# Mutations in an antibody Fv directed at a CRM domain-containing protein

The target is a CRM domain-containing protein from unclassified Candidatus Bathyarchaeota.

Target sequence, possibly a single domain of the protein: MTAGKKRFVKRHLGDERATILIGKGGASEKLLKEIGKQLDKNKMVKVKILKTALADIDAKHFAQKIAEQAGAALVEIRGHKFMLYKSRKK

Starting Fv, with the heavy chain (HC) and light chain (LC) each numbered sequentially: VH: QVQLVQSGGEVKKPGASVKVSCKASGYTEDNNYESWVRQAPGQGLEWMGWIYPESGTTNYEQKFQGRVTMTTDTSTGTAYMELRSLTSDDTAVYYCARRPYSTPRKKPPSGMEVWGQGTTVTVSS VL: DIQLTQSPDSLAVSLGERATINCKSSQSMDKRNEILNDMAWYQQKPGQPPKLLIYWIKYRASGVPDRFSGSGSGTDFTLTISSLQAEDVAVYYCQQEYLGKYTFGGGTKVDIK

Predicted starting complex, target first:
């Protein structure tokens, strides 16, 4: 993912509220399907990981596994929030 | 399509360090982490940790915490594993391995599909 | 830490017969975080790196013959070779991913009887 595309996504989502929250249901296949739908619609999505979903897992690892399984690029992690971007071929 | 080519074998003395390289070719994705796995002679596979190249995030197996450092050079597509304070128990073949890259699949593989050829490290007094 | 126990340590099976390898985990799969949990199987021949056979418990990796199948749930998992071929002589490893940590089983050596 290029630095220009990273800046583009940050500009659009940086101050926005997360549209997907990961809570007690955790990092499930159902969550991946929802993430996929928003990526298909908007090419980007902002996600927040609630502490109950994180357990003892590093937030960067958690976000990176989600990005890989969604076929998306991880744009930025800040605290327990992260942004994803999906090109059409990914 | 993807190949992982590792640095050559090394002979080390106890107390030394070793740094093994793993160069990836044929990449079209930047969303791929790399694991390091070793195998002592006649023994099974032992996971050492992984690194996620884009962020530099690492996760080390507890046994190696404090002795191992995994890094990447994204400009060359090369990953490195450095193991310090070597003992004879560290004699092994060291592998780098990756999950597959974005081959279109309904369910992406979660295992390590691509493996380097292995690097033999011998620690002898 | 997770313990993976494979059984048997070794087995000898006649050509064309079924080989069954078991893997038992000390940690049940976490259904809440499905994408952070996995059971995989690898084949390793002498002098070669491991080869991924099965991922997500039951899915065959690319190029893996359909005589290889995986099954299981909870703590108990199985790799089956329905009709053993000469090229299947190898050591087989199970591997669990649980919440970002990876553990290999001790291996099962499969030989022809």
């Amino acid at each position: 993912m290029t630095a220009g595309k990273k800046r583009f996504v940050k500009r659009h989502l940086g101050d926005e509220r997360a549209t997907i929250l990961i809570g007690k249901g955790g990092a499930s296949e159902k969550l991946l399907k929802e993430i996929g739908k928003q990526l298909d619609k908007n090419k980007m999505v902002k996600v927040k990981i609630l502490k109950t979903a994180l357990a003892d897992i590093d937030a960067k690892h958690f976000a990176q596994k989600i990005a890989e399984q969604a076929g998306a690029a991880l744009v930025e992690i800040r605290g327990h929030k992260f942004m994803l971007y999906k090109s059409r071929k990914k | 399509q993807v190949q992982l080519v590792q640095s050559g074998g090394e002979v080390k003395k106890p107390g030394a360090s070793v740094k093994v390289s793993c160069k990836a070719s044929g990449y079209t994705e930047d969303n791929n982490y790399e694991s390091w796995v070793r195998q002592a002679p006649g023994q099974g596979l032992e996971w050492m940790g992984w690194i996620y190249p884009e962020s530099g995030t690492t996760n080390y197996e507890q046994k190696f915490q404090g002795r191992v450092t995994m890094t990447t050079d994204t400009s060359t597509g090369t990953a490195y594993m450095e193991l310090r304070s070597l003992t004879s128990d560290d004699t092994a073949v060291y592998y780098c391995a990756r999950r597959p890259y974005s081959t279109p699949r309904k369910k992406p593989p979660s295992g390590m599909e691509v493996w380097g050829q292995g690097t033999t490290v011998t620690v002898s007094s | 830490d997770i313990q993976l126990t494979q059984s048997p340590d070794s087995l000898a099976v006649s050509l064309g017969e079924r080989a069954t390898i078991n893997c038992k985990s000390s940690q049940s799969m976490d259904k809440r975080n499905e994408i952070l949990n996995d059971m995989a199987w690898y084949q390793q021949k002498p002098g070669q790196p491991p080869k991924l056979l099965i991922y997500w418990i039951k899915y065959r990796a690319s190029g893996v013959p359909d005589r290889f199948s995986g099954s299981g749930s909870g703590t108990d998992f199985t790799l089956t070779i329905s009709s053993l071929q000469a090229e299947d002589v190898a050591v087989y490893y199970c591997q669990q991913e649980y919440l970002g940590k990876y553990t290999f089983g001790g291996g099962t050596k499969v030989d022809i009887k």

Every structure and binding outcome described here comes from computation, and none has been measured.

1. Given LC R32Y in CDR-L1, the model would expect diminished binding. The arginine lies against K24 and G25 in a loop of the target, whereas the tyrosine mutant cannot be placed on the target with confidence. A flexible, positively charged side chain may suit this loop better than a rigid ring. The starting sequence remains the working design.

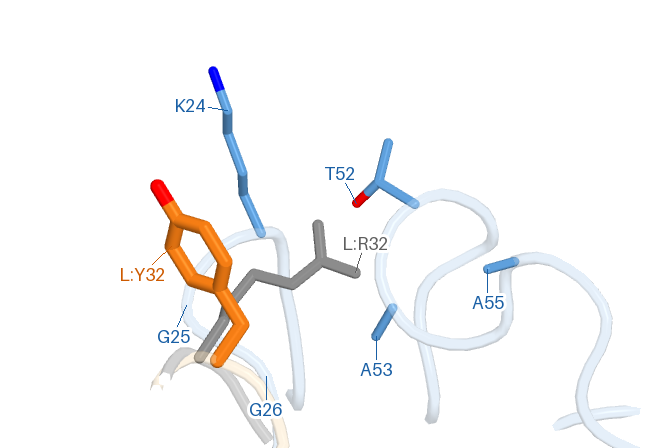
LC R32Y beside target K24, G25 and G26, with the old side chain gray, the new one orange and target residues blue. Throughout, dashed lines are the polar contacts of just the one model drawn; the text goes by what most predictions agree on, which may be fewer bonds.

2. It would seem that HC Y33T in CDR-H1 leaves predicted affinity higher. The tyrosine only grazes target K65, while the threonine hydrogen bonds to target E68 through both its backbone and its side chain. The backbone of LC G100 also gains a hydrogen bond to target H61. A short hydroxyl-bearing residue probably fits the helical glutamate better than a long aromatic one. This mutant becomes the working design.

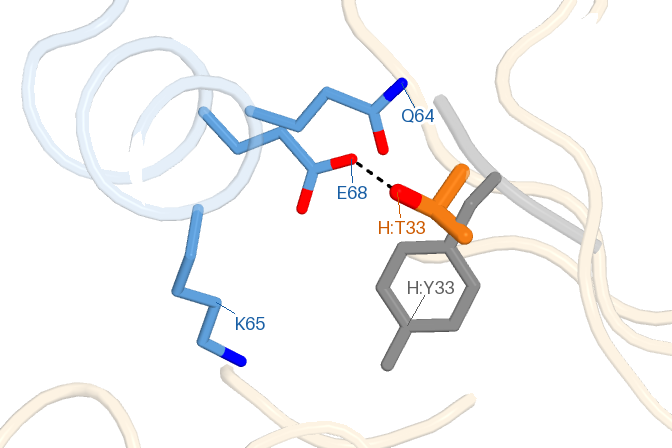
HC Y33T with target Q64, K65 and E68.

3. Here LC L99Y in CDR-L3 is examined, and modelled binding is essentially unaffected. The tyrosine keeps the leucine's contact with target I57 and adds F62. Elsewhere, HC Y52 gains contacts with target E68 and A72, HC E54 exchanges a salt bridge to target K6 for a hydrogen bond to the M1 backbone, and LC R32 leaves target K24 and G25. These changes may roughly cancel, and the mutation is not retained.

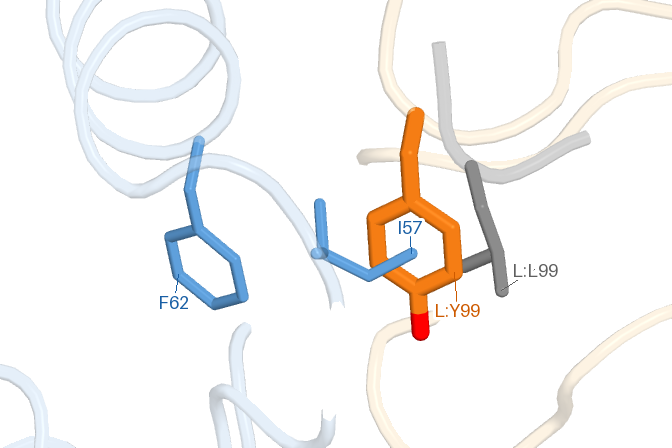
LC L99Y with target I57 and F62.

4. The LC I35M variant, altered in CDR-L1, is predicted to bind worse. The isoleucine sits among target A27, L32, I66 and Q69 and forms a main-chain hydrogen bond with A27. Methionine preserves that bond but trades I66 for S28 and E29, and neighbouring LC L36 loses target A27. The compact, branched isoleucine may seat the loop better, and it stays.

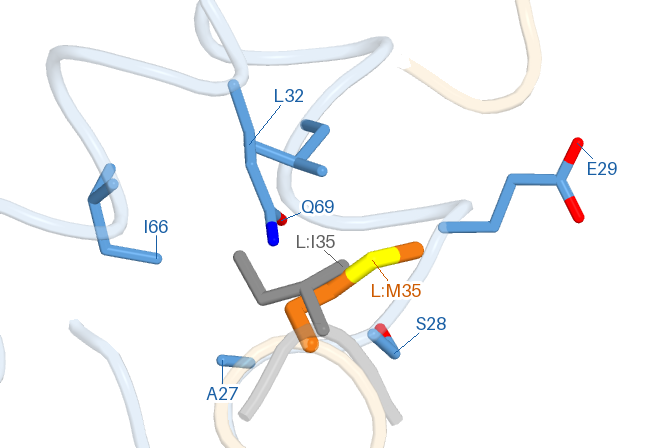
LC I35M among target A27, S28, E29, L32, I66 and Q69.

5. Given HC Y27N in CDR-H1 and LC L36I in CDR-L1, the model would expect weaker binding. HC position 27 has no persistent target contact with either side chain. At LC position 36, isoleucine still meets target I57, F62 and K65 but no longer reaches A27. The contact of HC T57 with target K60 and the bond from LC G100 to target H61 also disappear. Leucine may better span the target's loop and helix, although an indirect effect of HC Y27N cannot be excluded. Neither mutation is kept.

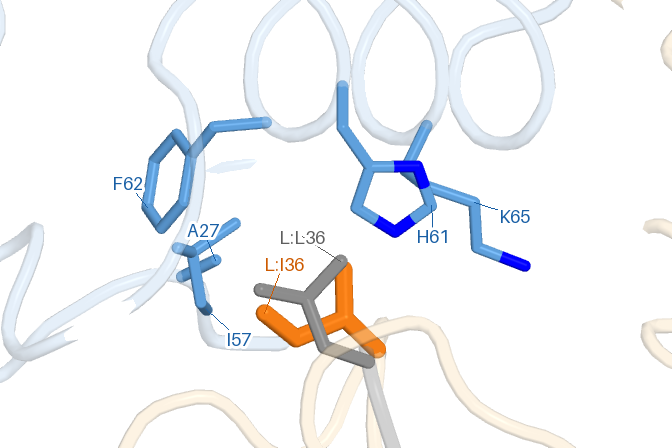
LC L36I with target A27, I57, F62 and K65.

6. It would seem that HC S102L and HC S110D, both in CDR-H3, leave computed affinity lower. In the working design, HC S102 hydrogen bonds to the backbone of target E68, and HC S110 brushes target K65 and Q69. The mutant has no reliable binding geometry. Removing the hydroxyl at HC position 102 is one plausible cause, but its effect cannot be separated from that of the added charge. Both serines remain.

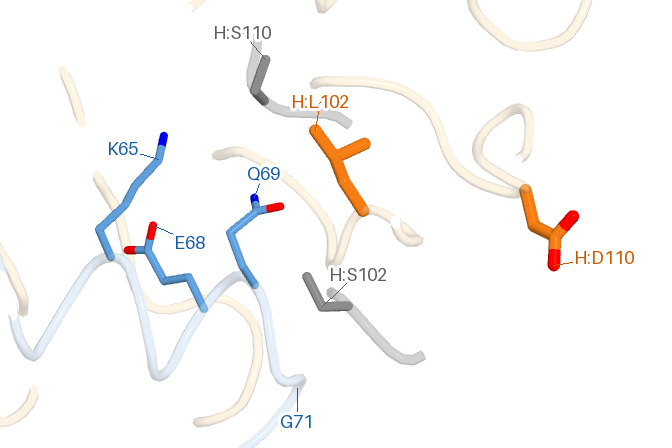
HC S102L and HC S110D, with the variant laid onto the earlier design's pose, near target K65, E68 and Q69.

7. Here LC G100N in CDR-L3 is examined, and predicted binding is diminished. The glycine bonds to target H61 through its own backbone, whereas the asparagine bonds to the H61 backbone and rests against H61 and K65. The heavy chain gains contacts with target A72, but LC R32 loses target K24 and G25, and LC E34 approaches the like charge of target E29. These costs in CDR-L1 may outweigh the gains. Glycine is retained.

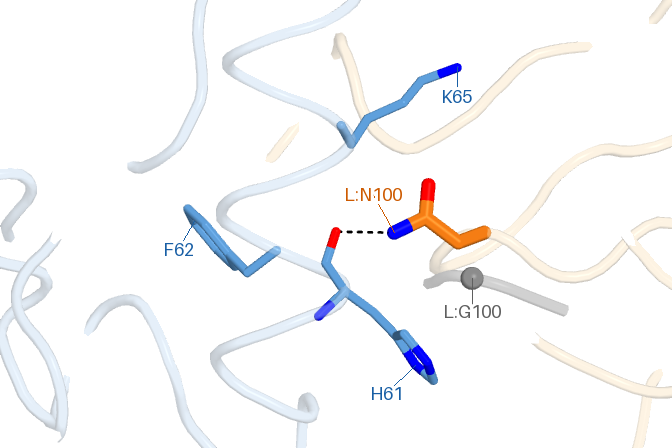
LC G100N with target H61, F62 and K65.

8. The variant carrying HC R99Y in CDR-H3 and LC W56L in CDR-L2 is expected to bind worse. HC R99 forms a salt bridge with target E68, despite lying near the positive K65, while LC W56 only skims target Q69. No dependable pose emerges for the mutant. Tyrosine cannot supply the salt bridge, which offers a reasonable explanation, though the loss of tryptophan may also matter. The working design is unchanged.

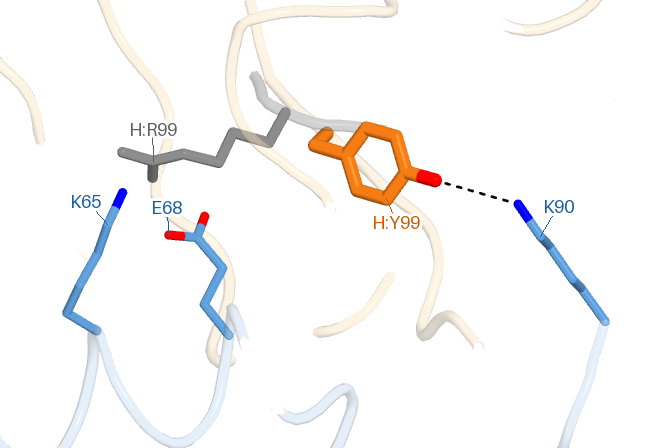
HC R99Y with target K65, E68 and K90.

9. Given HC W50L in CDR-H2 and LC R32K, the model would expect improved binding. The tryptophan's contact with target H61 is lost, and the leucine finds no lasting partner. The lysine keeps the positive charge and lies along target G25 and G26, where arginine met K24 and G25. As the Fv shifts, HC T33 settles against target E68, HC R99 bonds to target Q69, and HC P108 reaches target L32. The backbone bond from HC T33 to E68 is given up, along with heavy-chain contacts to target K6 and K60. The benefit may lie in the new seating, and neither mutation can be credited alone. Both enter the working design.

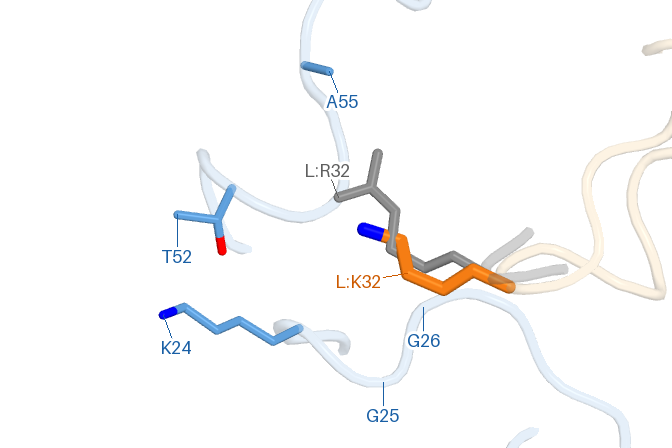
LC R32K beside target K24, G25 and G26.

10. It would seem that LC L99Y, on this new background, leaves predicted affinity lower. The leucine now touches both I57 and H61 of the target, and the tyrosine keeps only I57. HC T33 loses its packing against target E68, as does LC K32 against target G26. New contacts from HC S55 and LC N33 apparently do not compensate, and leucine stays.

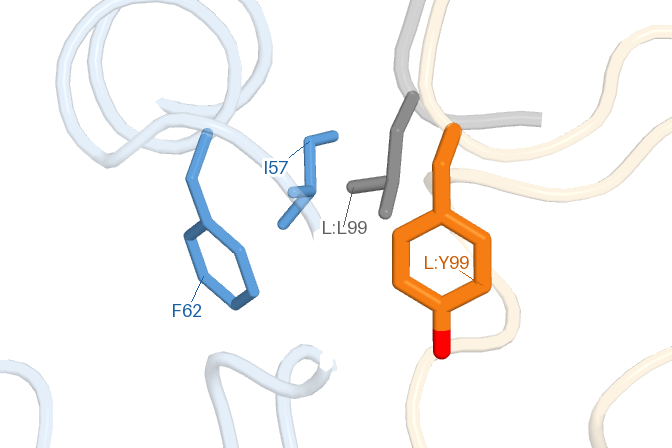
LC L99Y, with the old binder laid onto the new pose, near target I57 and F62.

11. Here HC N31S in CDR-H1 and HC S110N in CDR-H3 are examined, and together they reduce modelled binding. HC N31 lightly touches a stretch of the target between Q64 and A73, of which serine reaches only A72. The new HC N110 grazes target K65 and Q69, where serine made no stable contact. Packing is lost between HC T33 and target E68 and between LC I35 and target Q69, suggesting that one or both peripheral changes disturb more central contacts. Neither is adopted.

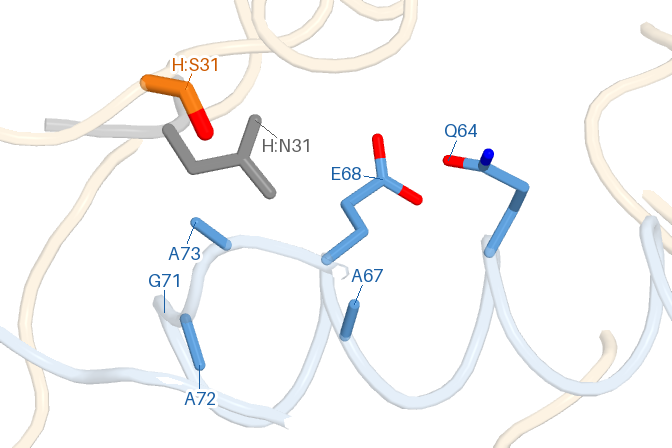
HC N31S near target Q64, E68, G71, A72 and A73.

12. The LC I35M variant of the current working design probably binds worse, according to the model. Methionine retains the isoleucine's contacts and adds target S28, while HC N31 gains target A73. In CDR-H3, however, HC R99 loses its bond to target Q69 and HC P108 leaves target L32. As in mutant 4, the longer side chain seems to be accommodated at the expense of other binder residues. Isoleucine is again kept.

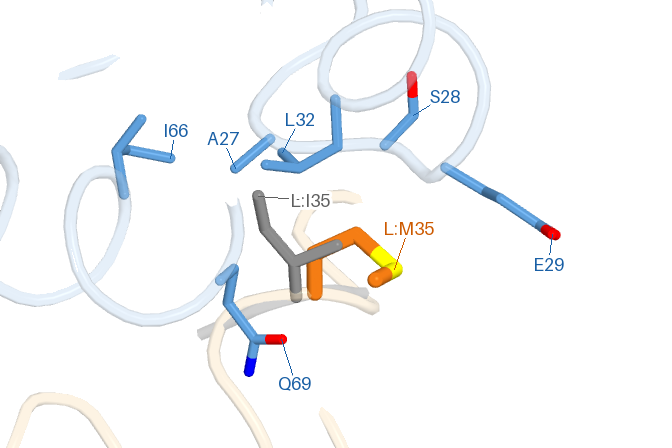
LC I35M with target A27, S28, E29, L32 and Q69.

13. Given LC N33W in CDR-L1, the model would expect greatly diminished binding. The asparagine rests on target A27 and hydrogen bonds to its backbone. Tryptophan loses that bond, spreads over a patch including target I22, A53, I57 and F62, and bonds to D56. The Fv moves, and although it gains some contacts, HC T33 loses its hold on target E68 and HC R99 its bond to target Q69. The large ring apparently buys local packing by displacing more valuable polar interactions, and it is not carried forward.

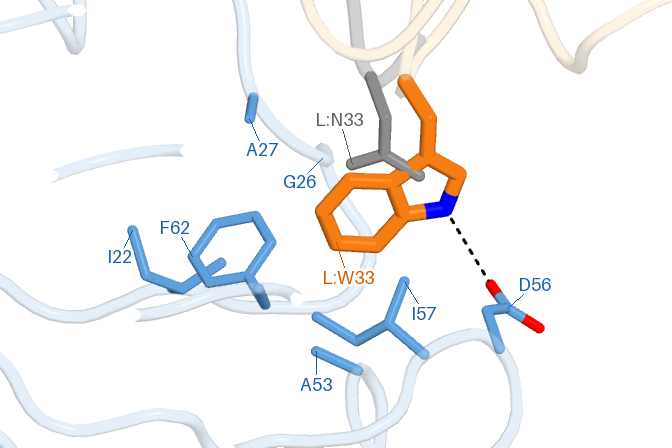
LC N33W among target I22, A27, A53, D56, I57 and F62.

14. It would seem that HC R99Y with LC E34Y in CDR-L1 leaves computed affinity far lower. The arginine's hydrogen bonds to target Q69 and the E68 backbone vanish, and its replacement makes no consistent contact. LC Y34 keeps the main-chain bond to target A27 but loses the bond to the E29 backbone. Although a like-charge pairing with E29 is relieved, HC K107 loses its salt bridge to that same residue. Either mutation could be responsible, and both are discarded.

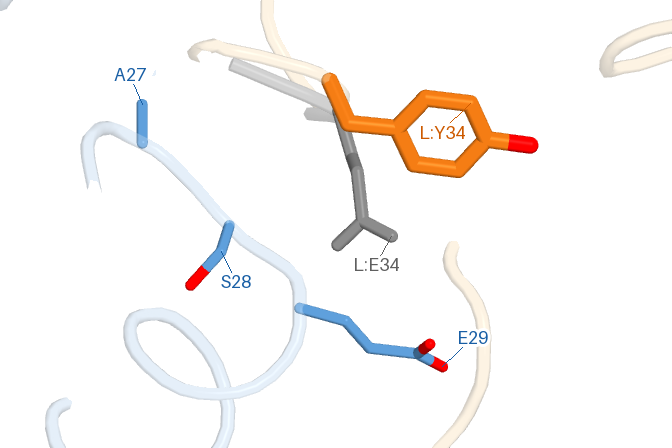
LC E34Y beside target A27, S28 and E29.

15. Here HC Y52L in CDR-H2 is examined, and predicted binding is enhanced. The tyrosine lies against target Q64 and E68, whereas the leucine touches only E68, and HC R99 loses its bond to target Q69. A smaller side chain may sit more easily against the helix, but the contacts themselves do not explain the gain. The mutation joins the working design.

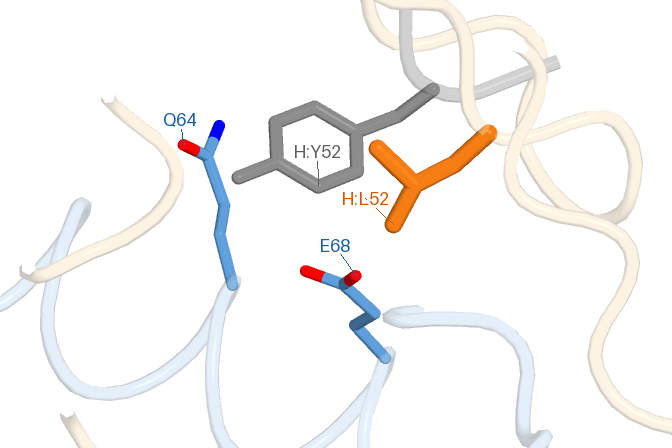
HC Y52L with target Q64 and E68.

16. The LC L99Y variant of this working design is predicted to bind far worse. Tyrosine keeps target I57 but exchanges H61 for F62. LC K32 loses target K24 and G25 and HC P108 loses target E29, while HC Y101 gains a bond to target K86. The same mutation is neutral in mutant 3, where leucine has no H61 contact to lose, so its cost may depend on how closely the leucine already fits. Leucine remains.

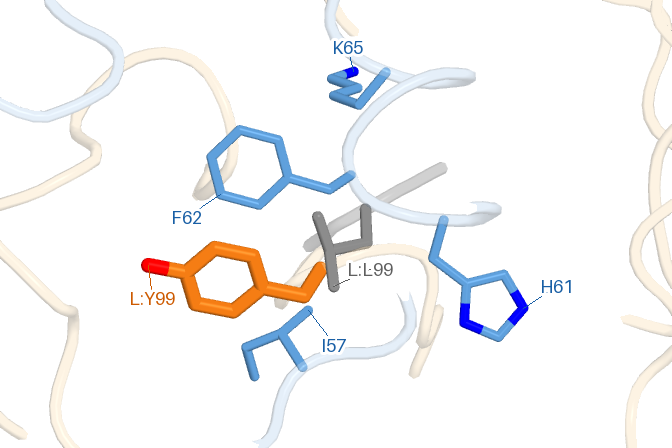
LC L99Y with target I57, H61, F62 and K65.

17. Given LC Y98F in CDR-L3, the model would expect much weaker binding. The tyrosine makes only glancing contact with target I57, and phenylalanine makes none that persists. Yet the pose changes, separating HC L52 from target E68, HC E54 from target M1 and HC P108 from target E29, while new bonds form to target K6 and T52. The hydroxyl may support the binder's own loop structure, since its direct contacts cannot account for so large an effect. Tyrosine is retained.

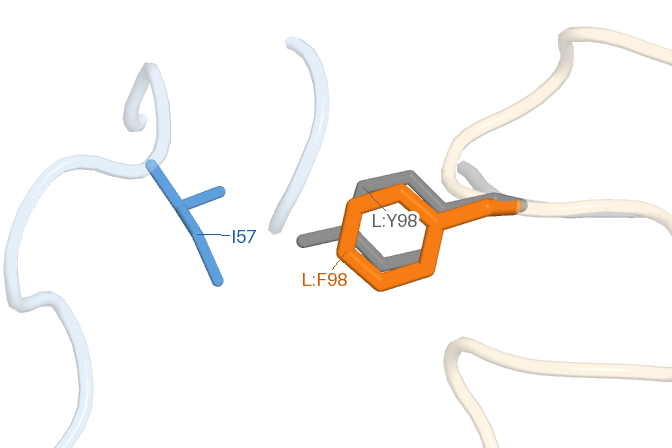
LC Y98F near target I57.

18. It would seem that HC R105L in CDR-H3 with LC G100M leaves modelled affinity far lower. HC position 105 has no regular target partner before or after. LC G100 scarcely reaches target K65, but methionine presses against Q64, K65 and E68. The Fv shifts, gaining contacts with target Q69 and S87 but losing the same heavy-chain contacts as in mutant 17. Together with mutant 7, this suggests little room for a side chain at LC position 100, although HC R105L may contribute. Neither mutation is kept.

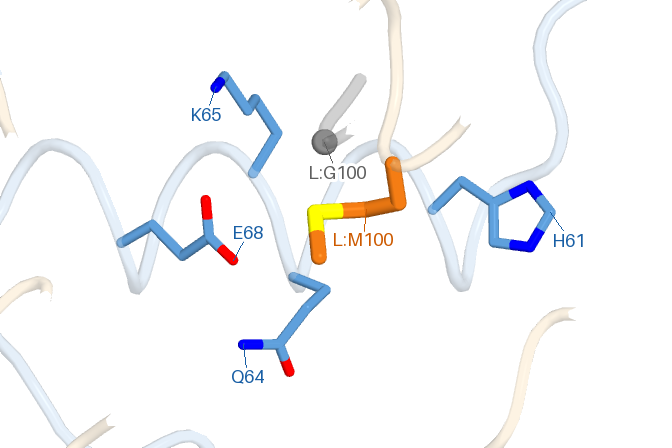
LC G100M with target H61, Q64, K65 and E68.

The best design overall is mutant 15, which carries HC Y33T, HC W50L, HC Y52L and LC R32K. It is predicted to bind far better than the starting Fv, and its interface is modelled with confidence.

Final sequence: VH: QVQLVQSGGEVKKPGASVKVSCKASGYTEDNNTESWVRQAPGQGLEWMGLILPESGTTNYEQKFQGRVTMTTDTSTGTAYMELRSLTSDDTAVYYCARRPYSTPRKKPPSGMEVWGQGTTVTVSS VL: DIQLTQSPDSLAVSLGERATINCKSSQSMDKKNEILNDMAWYQQKPGQPPKLLIYWIKYRASGVPDRFSGSGSGTDFTLTISSLQAEDVAVYYCQQEYLGKYTFGGGTKVDIK

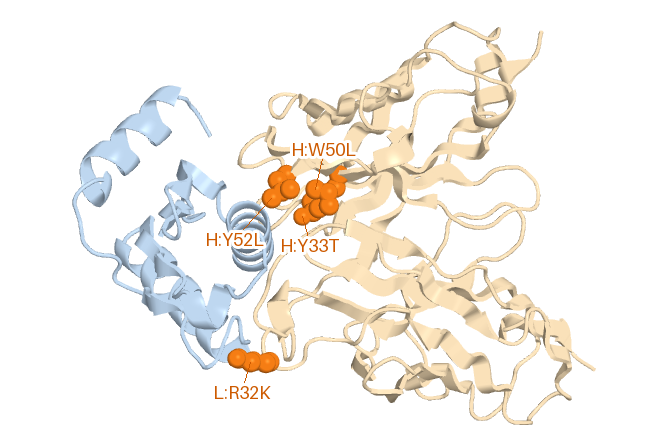
The whole final complex, with the target pale blue, the binder pale orange and side chains that differ from the start as orange spheres.

The predictions favor a binder that holds both the target's K24 to S28 loop and its helical face from H61 to Q69. CDR-L1 engages the loop largely through the target's backbone, with LC N33, E34 and I35 all hydrogen bonding to A27. The preferred side chains are a flexible cation at LC 32, a small polar residue at LC 33, isoleucine at LC 35 against target L32 and Q69, and probably leucine at LC 36, spanning target A27, F62 and K65. HC P108 adds packing against target E29 and L32.

On the helix, the favored arrangement surrounds target E68 with a short hydroxyl-bearing residue at HC 33, leucine at HC 52 and a salt-bridging arginine at HC 99, although that arginine is replaced only in double mutants. The acidic LC E97 pairs with target K65, and LC L99 covers target I57 and H61. Tyrosine at LC 98 and glycine at LC 100 are also preferred, despite making little direct contact.

The predictions disfavor tyrosine at LC 32, tryptophan at LC 33, methionine at LC 35, added bulk at LC 100 and, once leucine there reaches target H61, tyrosine at LC 99. Several of these add local contacts while others are lost across the interface, so against this target a compact side chain that preserves the seating of both chains is generally expected to do better than a larger one that touches more.